A binder for this site on a ROK family protein from Eubacteriales has to cover a mostly helical surface where acidic side chains lie among hydrophobic ones. It must bury the greasy parts without stranding the charges beside them. Every structure and binding effect described here is a computed prediction, and nothing has been measured.

Target sequence: MEIPVYFENDANAAMLAEKKQKYPNAIYLSLNHTLGGAFCIDGKLFRGQNQKAGEFGHMILVPGGRKCYCGKSGCADAYCAASVLTQDNRQSLDVFMEKIESGDEKNLQTWNEYLDHLAVLISNLRMAYDMDIILGGDVGGVLSDYMIPLGEKVMAYNGFEHDVSYLKNCTYKKEASAVGAAKYFFTKHMVEL

Starting nanobody: QVQLVESGGGLVRPGGSLRLSCAASGSSAIIYRRGWYRQAPGKQRELVARINEEGSTKYADSVKGRFTISRDNAKNAVYLQMNSLKPEDTAVYYCNALVYFGILRLYWGQGTQVTVSS

Modelled complex:
């Protein structure tokens, strides 16, 4: 018997890995080379009419801002993707973080600006959807030591809430997509039989 | 402005111990992370140990099991207990502080010399 193999996109797969553990109503932000996103509503992935739900990376964050690879200007991707920090793979994220840790002023300025734009995005998504927000991907992996400063930036933009208890780091960093895809395939295949 | 002053450096024989201190002054801003770094002649400054607001620590592999970072929030101070010192630990030791006041800033002390020699 030959079992078909199905692949789920990285952001949806990561949300599947998280939803069975903790977050039945959540937004997942995939902070990788590009910015991805996913919704989980009542324990189920929300895909949208055209399978495009969670394209947060192409929301306009800064009208007239940086050019995005999609052809628009000001997309959240151009500000909040890991490629902003790695300078489109010209340095690893680990090297960037080492420069921050050693006190490089230029890289610290870049990090502050990245966190500020990320805080705007988080605040906007919280206002729009009132859901938990899970930060994952490569940048999610380095944010654990910066969650307090990030939370203060988010609260500065969200005048309606006095904490950021809805803001979480991802449990399944680099393997989240593979785990979620396997769970999706197994569930779909077993149910339909 | 945050000012950092290291103390406790000196000359010690291999196998000996030293305790470095770093006092912070000049601001009521919350310090989110404190660290110790060192720089030997001709080398790049490298992490030795750090401790964050929640008490979580990180150590360089070369000092694990020998060095301990701790803090005293009442004295606004951070400490580095250095045991089983080796000649390779000879360096100028710097403390730093990561501070958030609308923007992340990193402050450095002037350094204290540690020399491990027979």
């Amino acid at each position: 018997m030959e079992i078909p193999v199905y692949f789920e996109n990285d952001a949806n797969a990561a949300m599947l890995a998280e939803k069975k553990q903790k977050y039945p109503n959540a937004i997942y932000l995939s902070l990788n080379h590009t910015l991805g996103g996913a919704f989980c509503i009542d324990g189920k992935l929300f895909r949208g009419q055209n399978q495009k739900a969670g394209e947060f990376g192409h929301m306009i964050l800064v009208p007239g801002g940086r050019k995005c690879y999609c052809g628009k200007s000001g997309c959240a991707d151009a500000y909040c993707a890991a490629s902003v920090l790695t300078q489109d793979n010209r340095q690893s994220l680990d090297v960037f973080m080492e420069k921050i840790e050693s006190g490089d002023e230029k890289n610290l300025q870049t990090w502050n600006e990245y966190l500020d734009h990320l805080a705007v995005l988080i605040s906007n998504l919280r206002m729009a959807y009132d859901m938990d927000i899970i930060l994952g991907g490569d940048v999610g992996g380095v944010l654990s030591d910066y969650m307090i400063p990030l939370g203060e930036k988010v609260m500065a933009y969200n005048g309606f809430e006095h904490d950021v208890s809805y803001l979480k780091n991802c449990t399944y960093k680099k393997e989240a997509s593979a785990v979620g895809a396997a769970k999706y395939f197994f569930t779909k295949h077993m149910v339909e039989l | 402005q945050v000012q950092l002053v290291e103390s406790g450096g000196g000359l010690v024989r291999p196998g000996g111990s030293l305790r470095l201190s770093c006092a912070a002054s000049g601001s009521s801003a919350i310090i989110y992370r404190r660290g110790w770094y060192r720089q030997a002649p001709g080398k790049q400054r490298e992490l030795v140990a750090r401790i964050n607001e929640e008490g979580s620590t990180k150590y360089a592999d070369s000092v694990k099991g020998r060095f301990t970072i701790s803090r005293d929030n009442a004295k606004n101070a951070v400490y580095l207990q250095m045991n089983s010192l080796k000649p390779e630990d000879t360096a100028v030791y710097y403390c730093n502080a990561l501070v958030y006041f609308g923007i992340l800033r990193l402050y450095w002390g002037q350094g204290t010399q540690v020399t491990v020699s027979s």

Numbering is sequential along each chain and follows no antibody scheme. Each design mutates the working design, the best one so far, and is compared with it.

The first design has threonine in place of Leu106, in CDR3, and is predicted to bind about as strongly as the start. Leucine only grazes target residues 100 to 103 and Leu108, while threonine rests against the target's Gly103. In this pose the leucine seems to have little to lose, but the mutation is not kept.

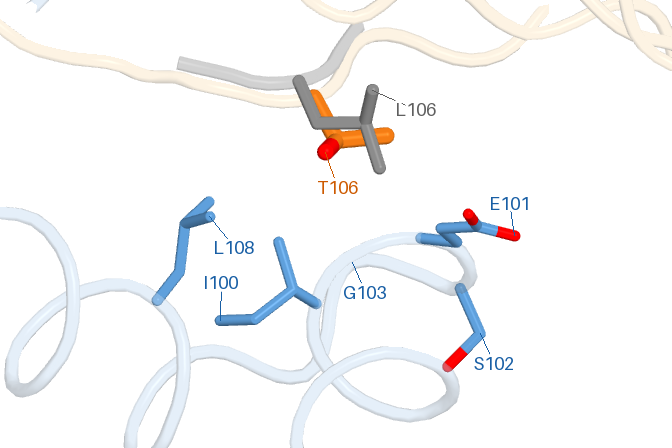
Threonine (orange) in place of Leu106 (gray), with target residues (blue) including Glu101, Gly103 and Leu108. Here and below, any dashes link polar atoms that lie close in one sampled model; the discussion ignores those that don't recur across predictions.

Relative to the working design, proline in place of Leu104 weakens the modelled association. This CDR3 leucine hydrogen-bonds through its backbone to the target's Asn112 and lies against target Tyr146 and Pro149. The variant has no reliable pose, perhaps because a short, rigid ring cannot reproduce leucine's fit.

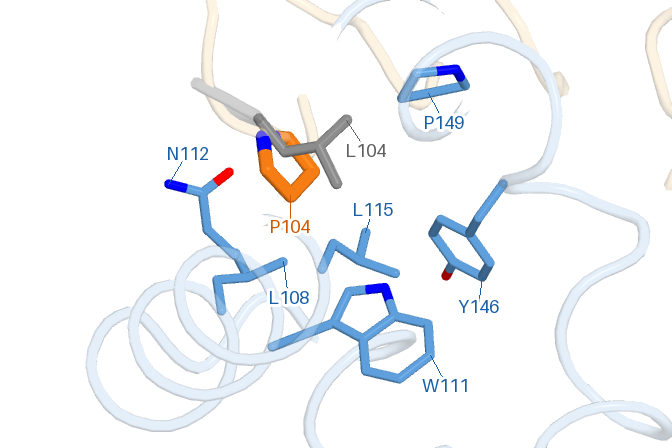
Proline in place of Leu104, with target Asn112, Tyr146 and Pro149.

With serine in place of Glu54, in CDR2, predicted binding stays level. Glutamate merely brushes the target's Ile148 and serine makes no lasting contact, so little changes. Glu54 stays.

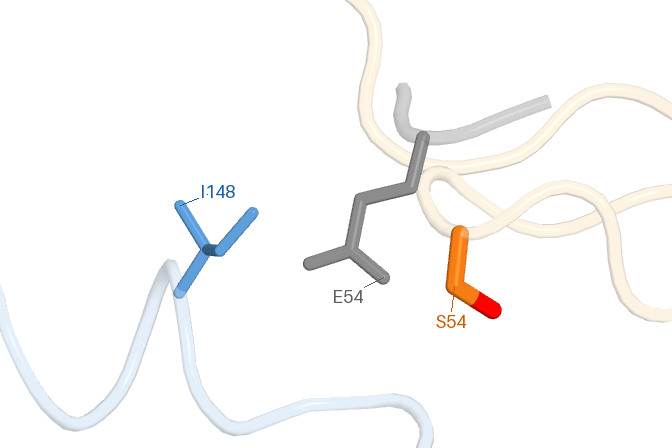
Serine in place of Glu54, with target Ile148.

The variant with valine in place of Arg33 and threonine in place of Ile103 is expected to gain affinity. In CDR1, position 33 gives up a salt bridge to target Glu101 and a hydrogen bond to target Tyr146. The pose shifts, however, and the binder's Arg34 pairs with target Glu101 and Asp145. In CDR3, threonine hydrogen-bonds to the target's Asn112, a polar residue that isoleucine only leaned on. The credit cannot be divided, and both mutations enter the working design.

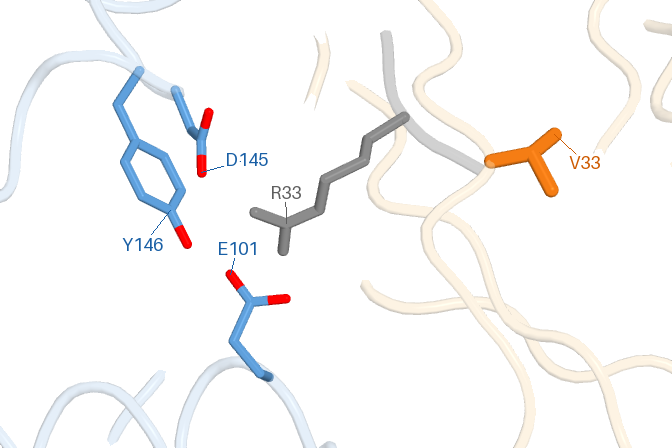
Valine in place of Arg33, with target Glu101, Asp145 and Tyr146.

The next design carries arginine in place of Tyr100, in CDR3, and is predicted to bind more weakly. Tyrosine lies across the target's Pro149, Glu152 and Lys153, whereas arginine leaves the pose uncertain. A flat ring probably suits this patch better than a flexible cation next to a lysine.

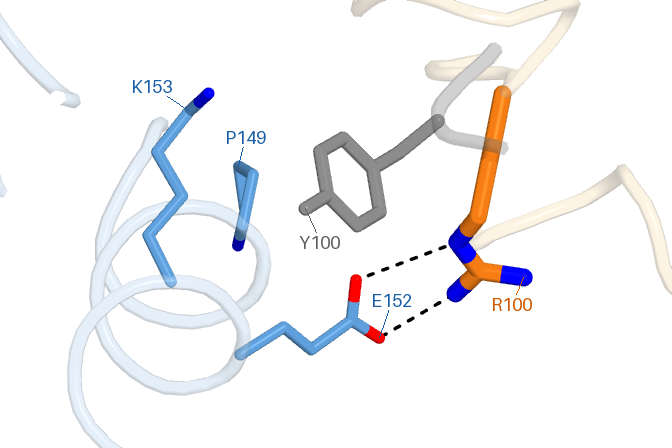
Arginine in place of Tyr100, with target Pro149, Glu152 and Lys153.

Tyrosine in place of Glu53 greatly strengthens the modelled association. The CDR2 glutamate hardly reaches target Asp145 and Ile148, while tyrosine settles against Ile148. Trading an acid near an acid for a ring on a hydrophobic side chain plausibly explains the gain. The binder's Val33 and Leu98 also pick up target Glu101 and Ile100, respectively, although Arg34 loses its salt bridges. This becomes the working design.

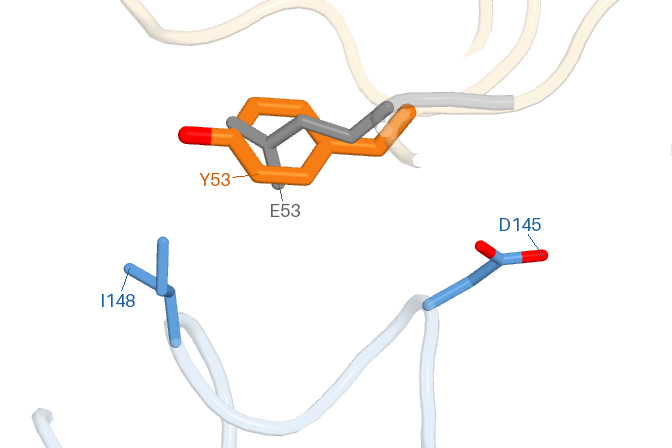
Tyrosine in place of Glu53, with target Asp145 and Ile148.

Given threonine in place of Leu106, now on this background, computed binding drops sharply. Both side chains touch the target's Gly103, and the binder's Leu98 loses target Ile100. These small changes do not explain so large a fall, but a mutation that is neutral in one design can evidently be costly in another.

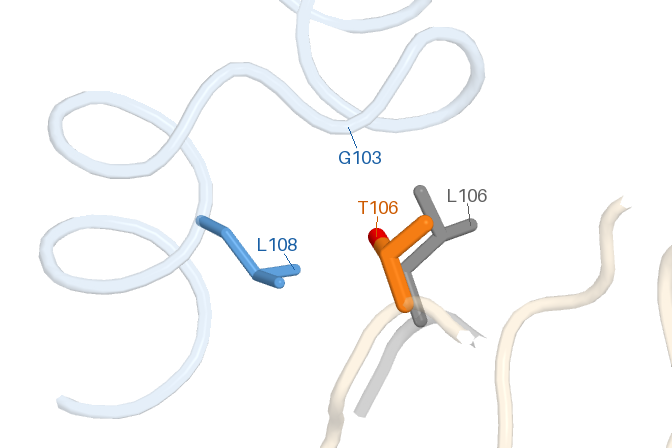
Threonine in place of Leu106, old binder laid onto the new pose, with target Gly103 and Leu108.

The variant with phenylalanine in place of Tyr100 is expected to keep about the same affinity. It covers the same target residues, Pro149, Glu152 and Lys153, which suggests that the ring matters and the hydroxyl is dispensable. The working design retains tyrosine.

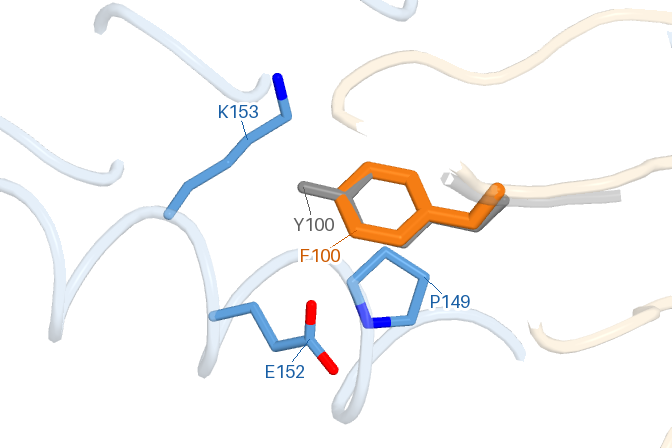
Phenylalanine in place of Tyr100, with target Pro149, Glu152 and Lys153.

Another design puts aspartate in place of Glu54 and is predicted to bind far more weakly. In the working design, glutamate rests on the target's Ser144, close to the like charge of target Asp145. Aspartate scarcely meets Asp145, the pose shifts, and the binder's Asn52 loses its hydrogen bond to that residue. Since neutral serine is tolerated in the starting design, the trouble may be a charge held on a shorter arm rather than length alone.

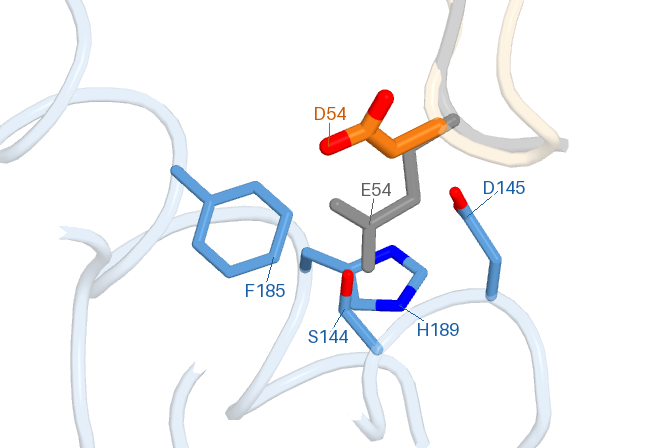
Aspartate in place of Glu54, old binder laid onto the new pose, with target Ser144 and Asp145.

Against the working design, glutamine in place of Leu104 greatly weakens the modelled association. Leucine's contacts with target Asn112 and Tyr146 give way to a pose too uncertain to read. Glutamine is similar in size but polar, and likely a poor partner for the hydrophobic residues nearby.

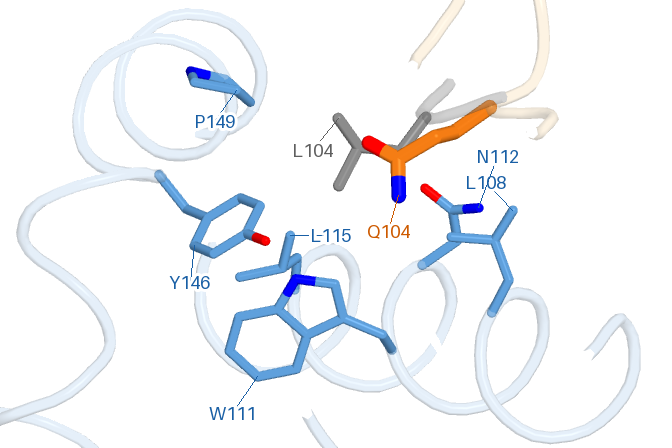
Glutamine in place of Leu104, laid onto the earlier pose, with target Leu108, Asn112 and Tyr146.

With phenylalanine in place of Tyr32 and isoleucine in place of Val33, predicted binding drops. The CDR1 ring moves from the target's Ile148 and Pro149 to its charged Asp145, and isoleucine loses valine's contact with target Glu101. The whole pose shifts as well. Both mutations look conservative, and either could be responsible.

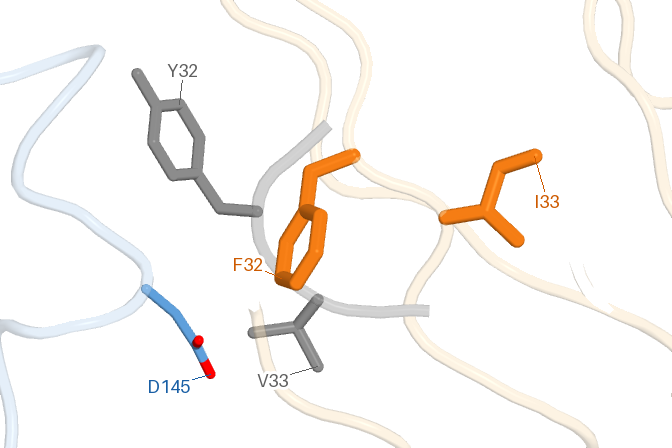
Phenylalanine in place of Tyr32 and isoleucine in place of Val33, old binder laid onto the new pose, with target Asp145.

The variant with serine in place of Leu98 is expected to lose much of its affinity. This CDR3 leucine nestles among the target's Ile100, Leu108 and Tyr146, and serine holds none of them. A small polar group presumably leaves that hydrophobic patch uncovered, and a new salt bridge from the binder's Arg50 to target Asp145 does not compensate.

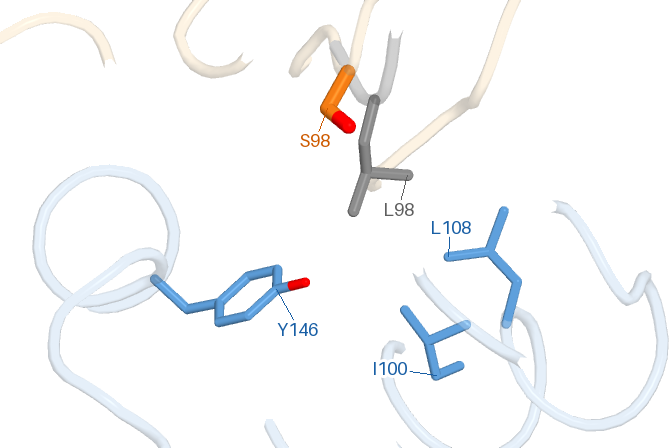
Serine in place of Leu98, with target Ile100, Leu108 and Tyr146.

A design with glutamate in place of Leu104 is predicted to bind far more weakly. Again no dependable pose emerges to replace leucine's hold on target Asn112 and Tyr146. Neutral glutamine also fares badly, so the likely cause is the loss of leucine's nonpolar fit rather than charge alone.

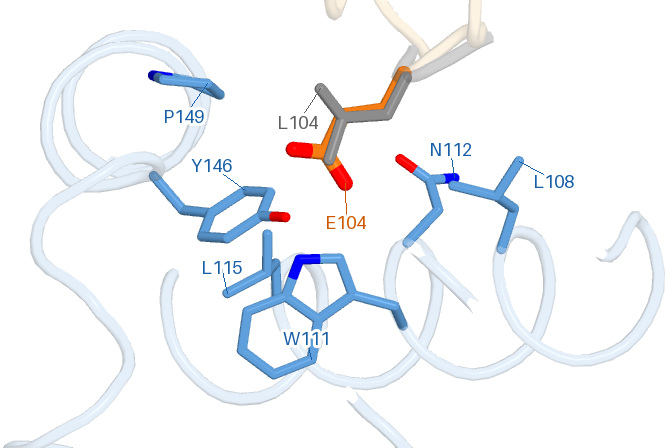
Glutamate in place of Leu104, with target Leu108, Asn112 and Tyr146.

Arginine in place of Asn52 strengthens the modelled association. The CDR2 asparagine hydrogen-bonds to the target's Asp145, whereas arginine forms a salt bridge with target Glu101. A long cation seems well suited to the space between these two acids, and the mutation joins the working design.

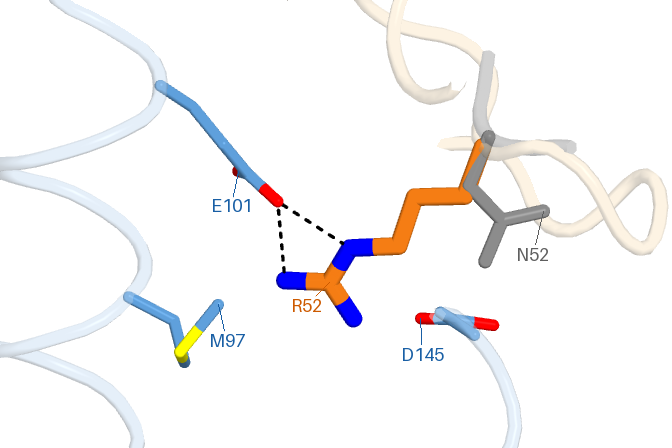
Arginine in place of Asn52, old binder laid onto the new pose, with target Met97, Glu101 and Asp145.

Given isoleucine in place of Ala29, in CDR1, computed binding rises. Neither residue makes steady contact with the target, so the effect is probably indirect, perhaps through the shape of the loop. The binder's Tyr53 gains contact with target Asp145, and its Glu54 swaps a repulsive approach to that acid for a backbone hydrogen bond. The mutation is carried forward.

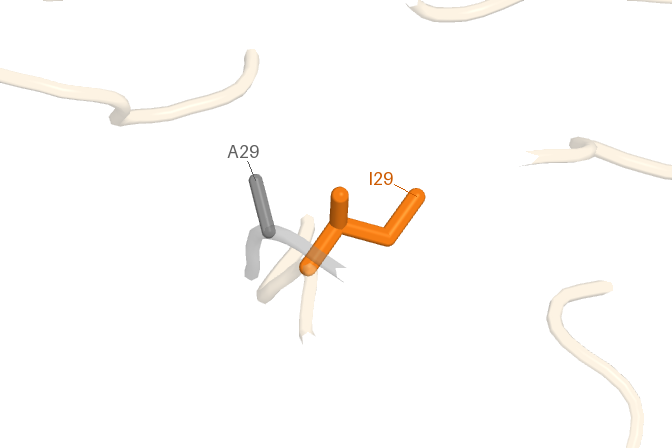
Isoleucine in place of Ala29, with no target residue close enough to draw.

The variant with phenylalanine in place of Tyr100 and proline in place of Leu104 is expected to lose a great deal of affinity. Proline lies against target Leu108 and Asn112 without leucine's backbone hydrogen bond, while the ring leaves target Glu152 and Lys153 for Trp111, Leu115 and Tyr146. The binder's Tyr37 also loses its hydrogen bonds. The earlier single mutations point to proline as the likelier cause.

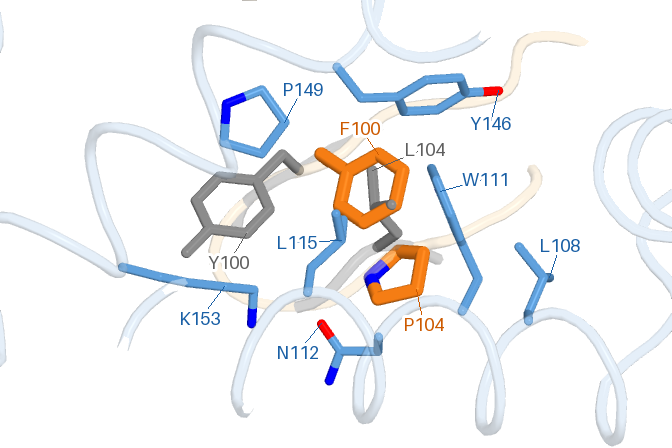
Phenylalanine in place of Tyr100 and proline in place of Leu104, with target residues including Trp111, Asn112 and Tyr146.

A design with valine in place of Tyr53 and tyrosine in place of Asn96 is predicted to bind more weakly. Valine gives up the ring's contacts with target Asp145 and Ile148. In CDR3, the new tyrosine keeps asparagine's hydrogen bond to the backbone of target Glu101 and adds contact with Glu101 and Ser102, but the binder's Tyr37 loses its own bond to Glu101. Losing the ring at 53 is a plausible cause, though the two effects cannot be separated.

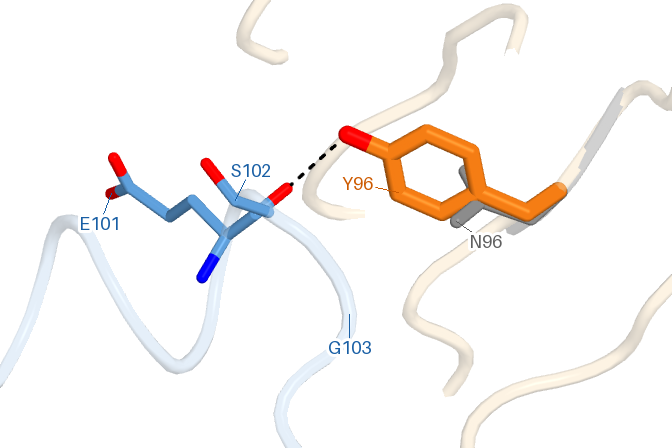
Tyrosine in place of Asn96, old binder laid onto the new pose, with target Glu101, Ser102 and Gly103.

The best design overall carries Ile29, Val33, Arg52, Tyr53 and Thr103. It has a confidently modelled interface and is predicted to bind far more strongly than the start.

Final nanobody: QVQLVESGGGLVRPGGSLRLSCAASGSSIIIYVRGWYRQAPGKQRELVARIRYEGSTKYADSVKGRFTISRDNAKNAVYLQMNSLKPEDTAVYYCNALVYFGTLRLYWGQGTQVTVSS

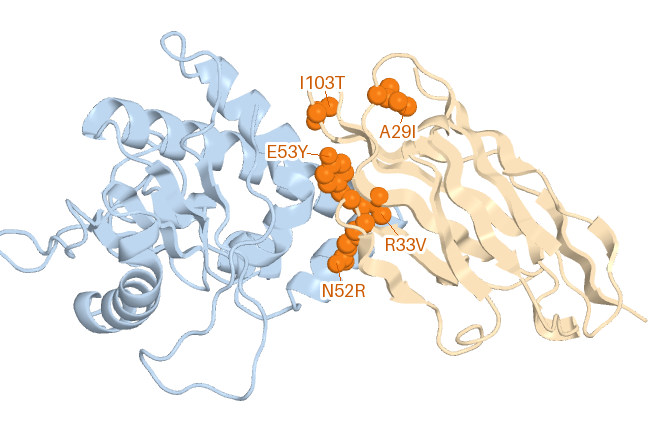
The final complex, with the target pale blue, the binder pale orange and the side chains that differ from the start as orange spheres.

The predictions favor a binder that covers this target's hydrophobic patches and meets its acids with cations. That means leucines at binder positions 98 and 104 against target Tyr146, tyrosine at 53 against target Ile148, and an aromatic ring at 100 over target Pro149, Glu152 and Lys153. Target Glu101 draws salt bridges from the binder's Arg50 and Arg52, and hydrogen bonds to its backbone from the binder's Tyr37 and Asn96. Valine at 33 and threonine at 103 are favored as a pair, and isoleucine at 29 appears to help from outside the interface.

The predictions disfavor polar residues or proline at binder position 104, serine at 98, arginine at 100 and aspartate at 54. Leu106 and the Tyr32 and Val33 pair are also best left alone once the improved pose is established.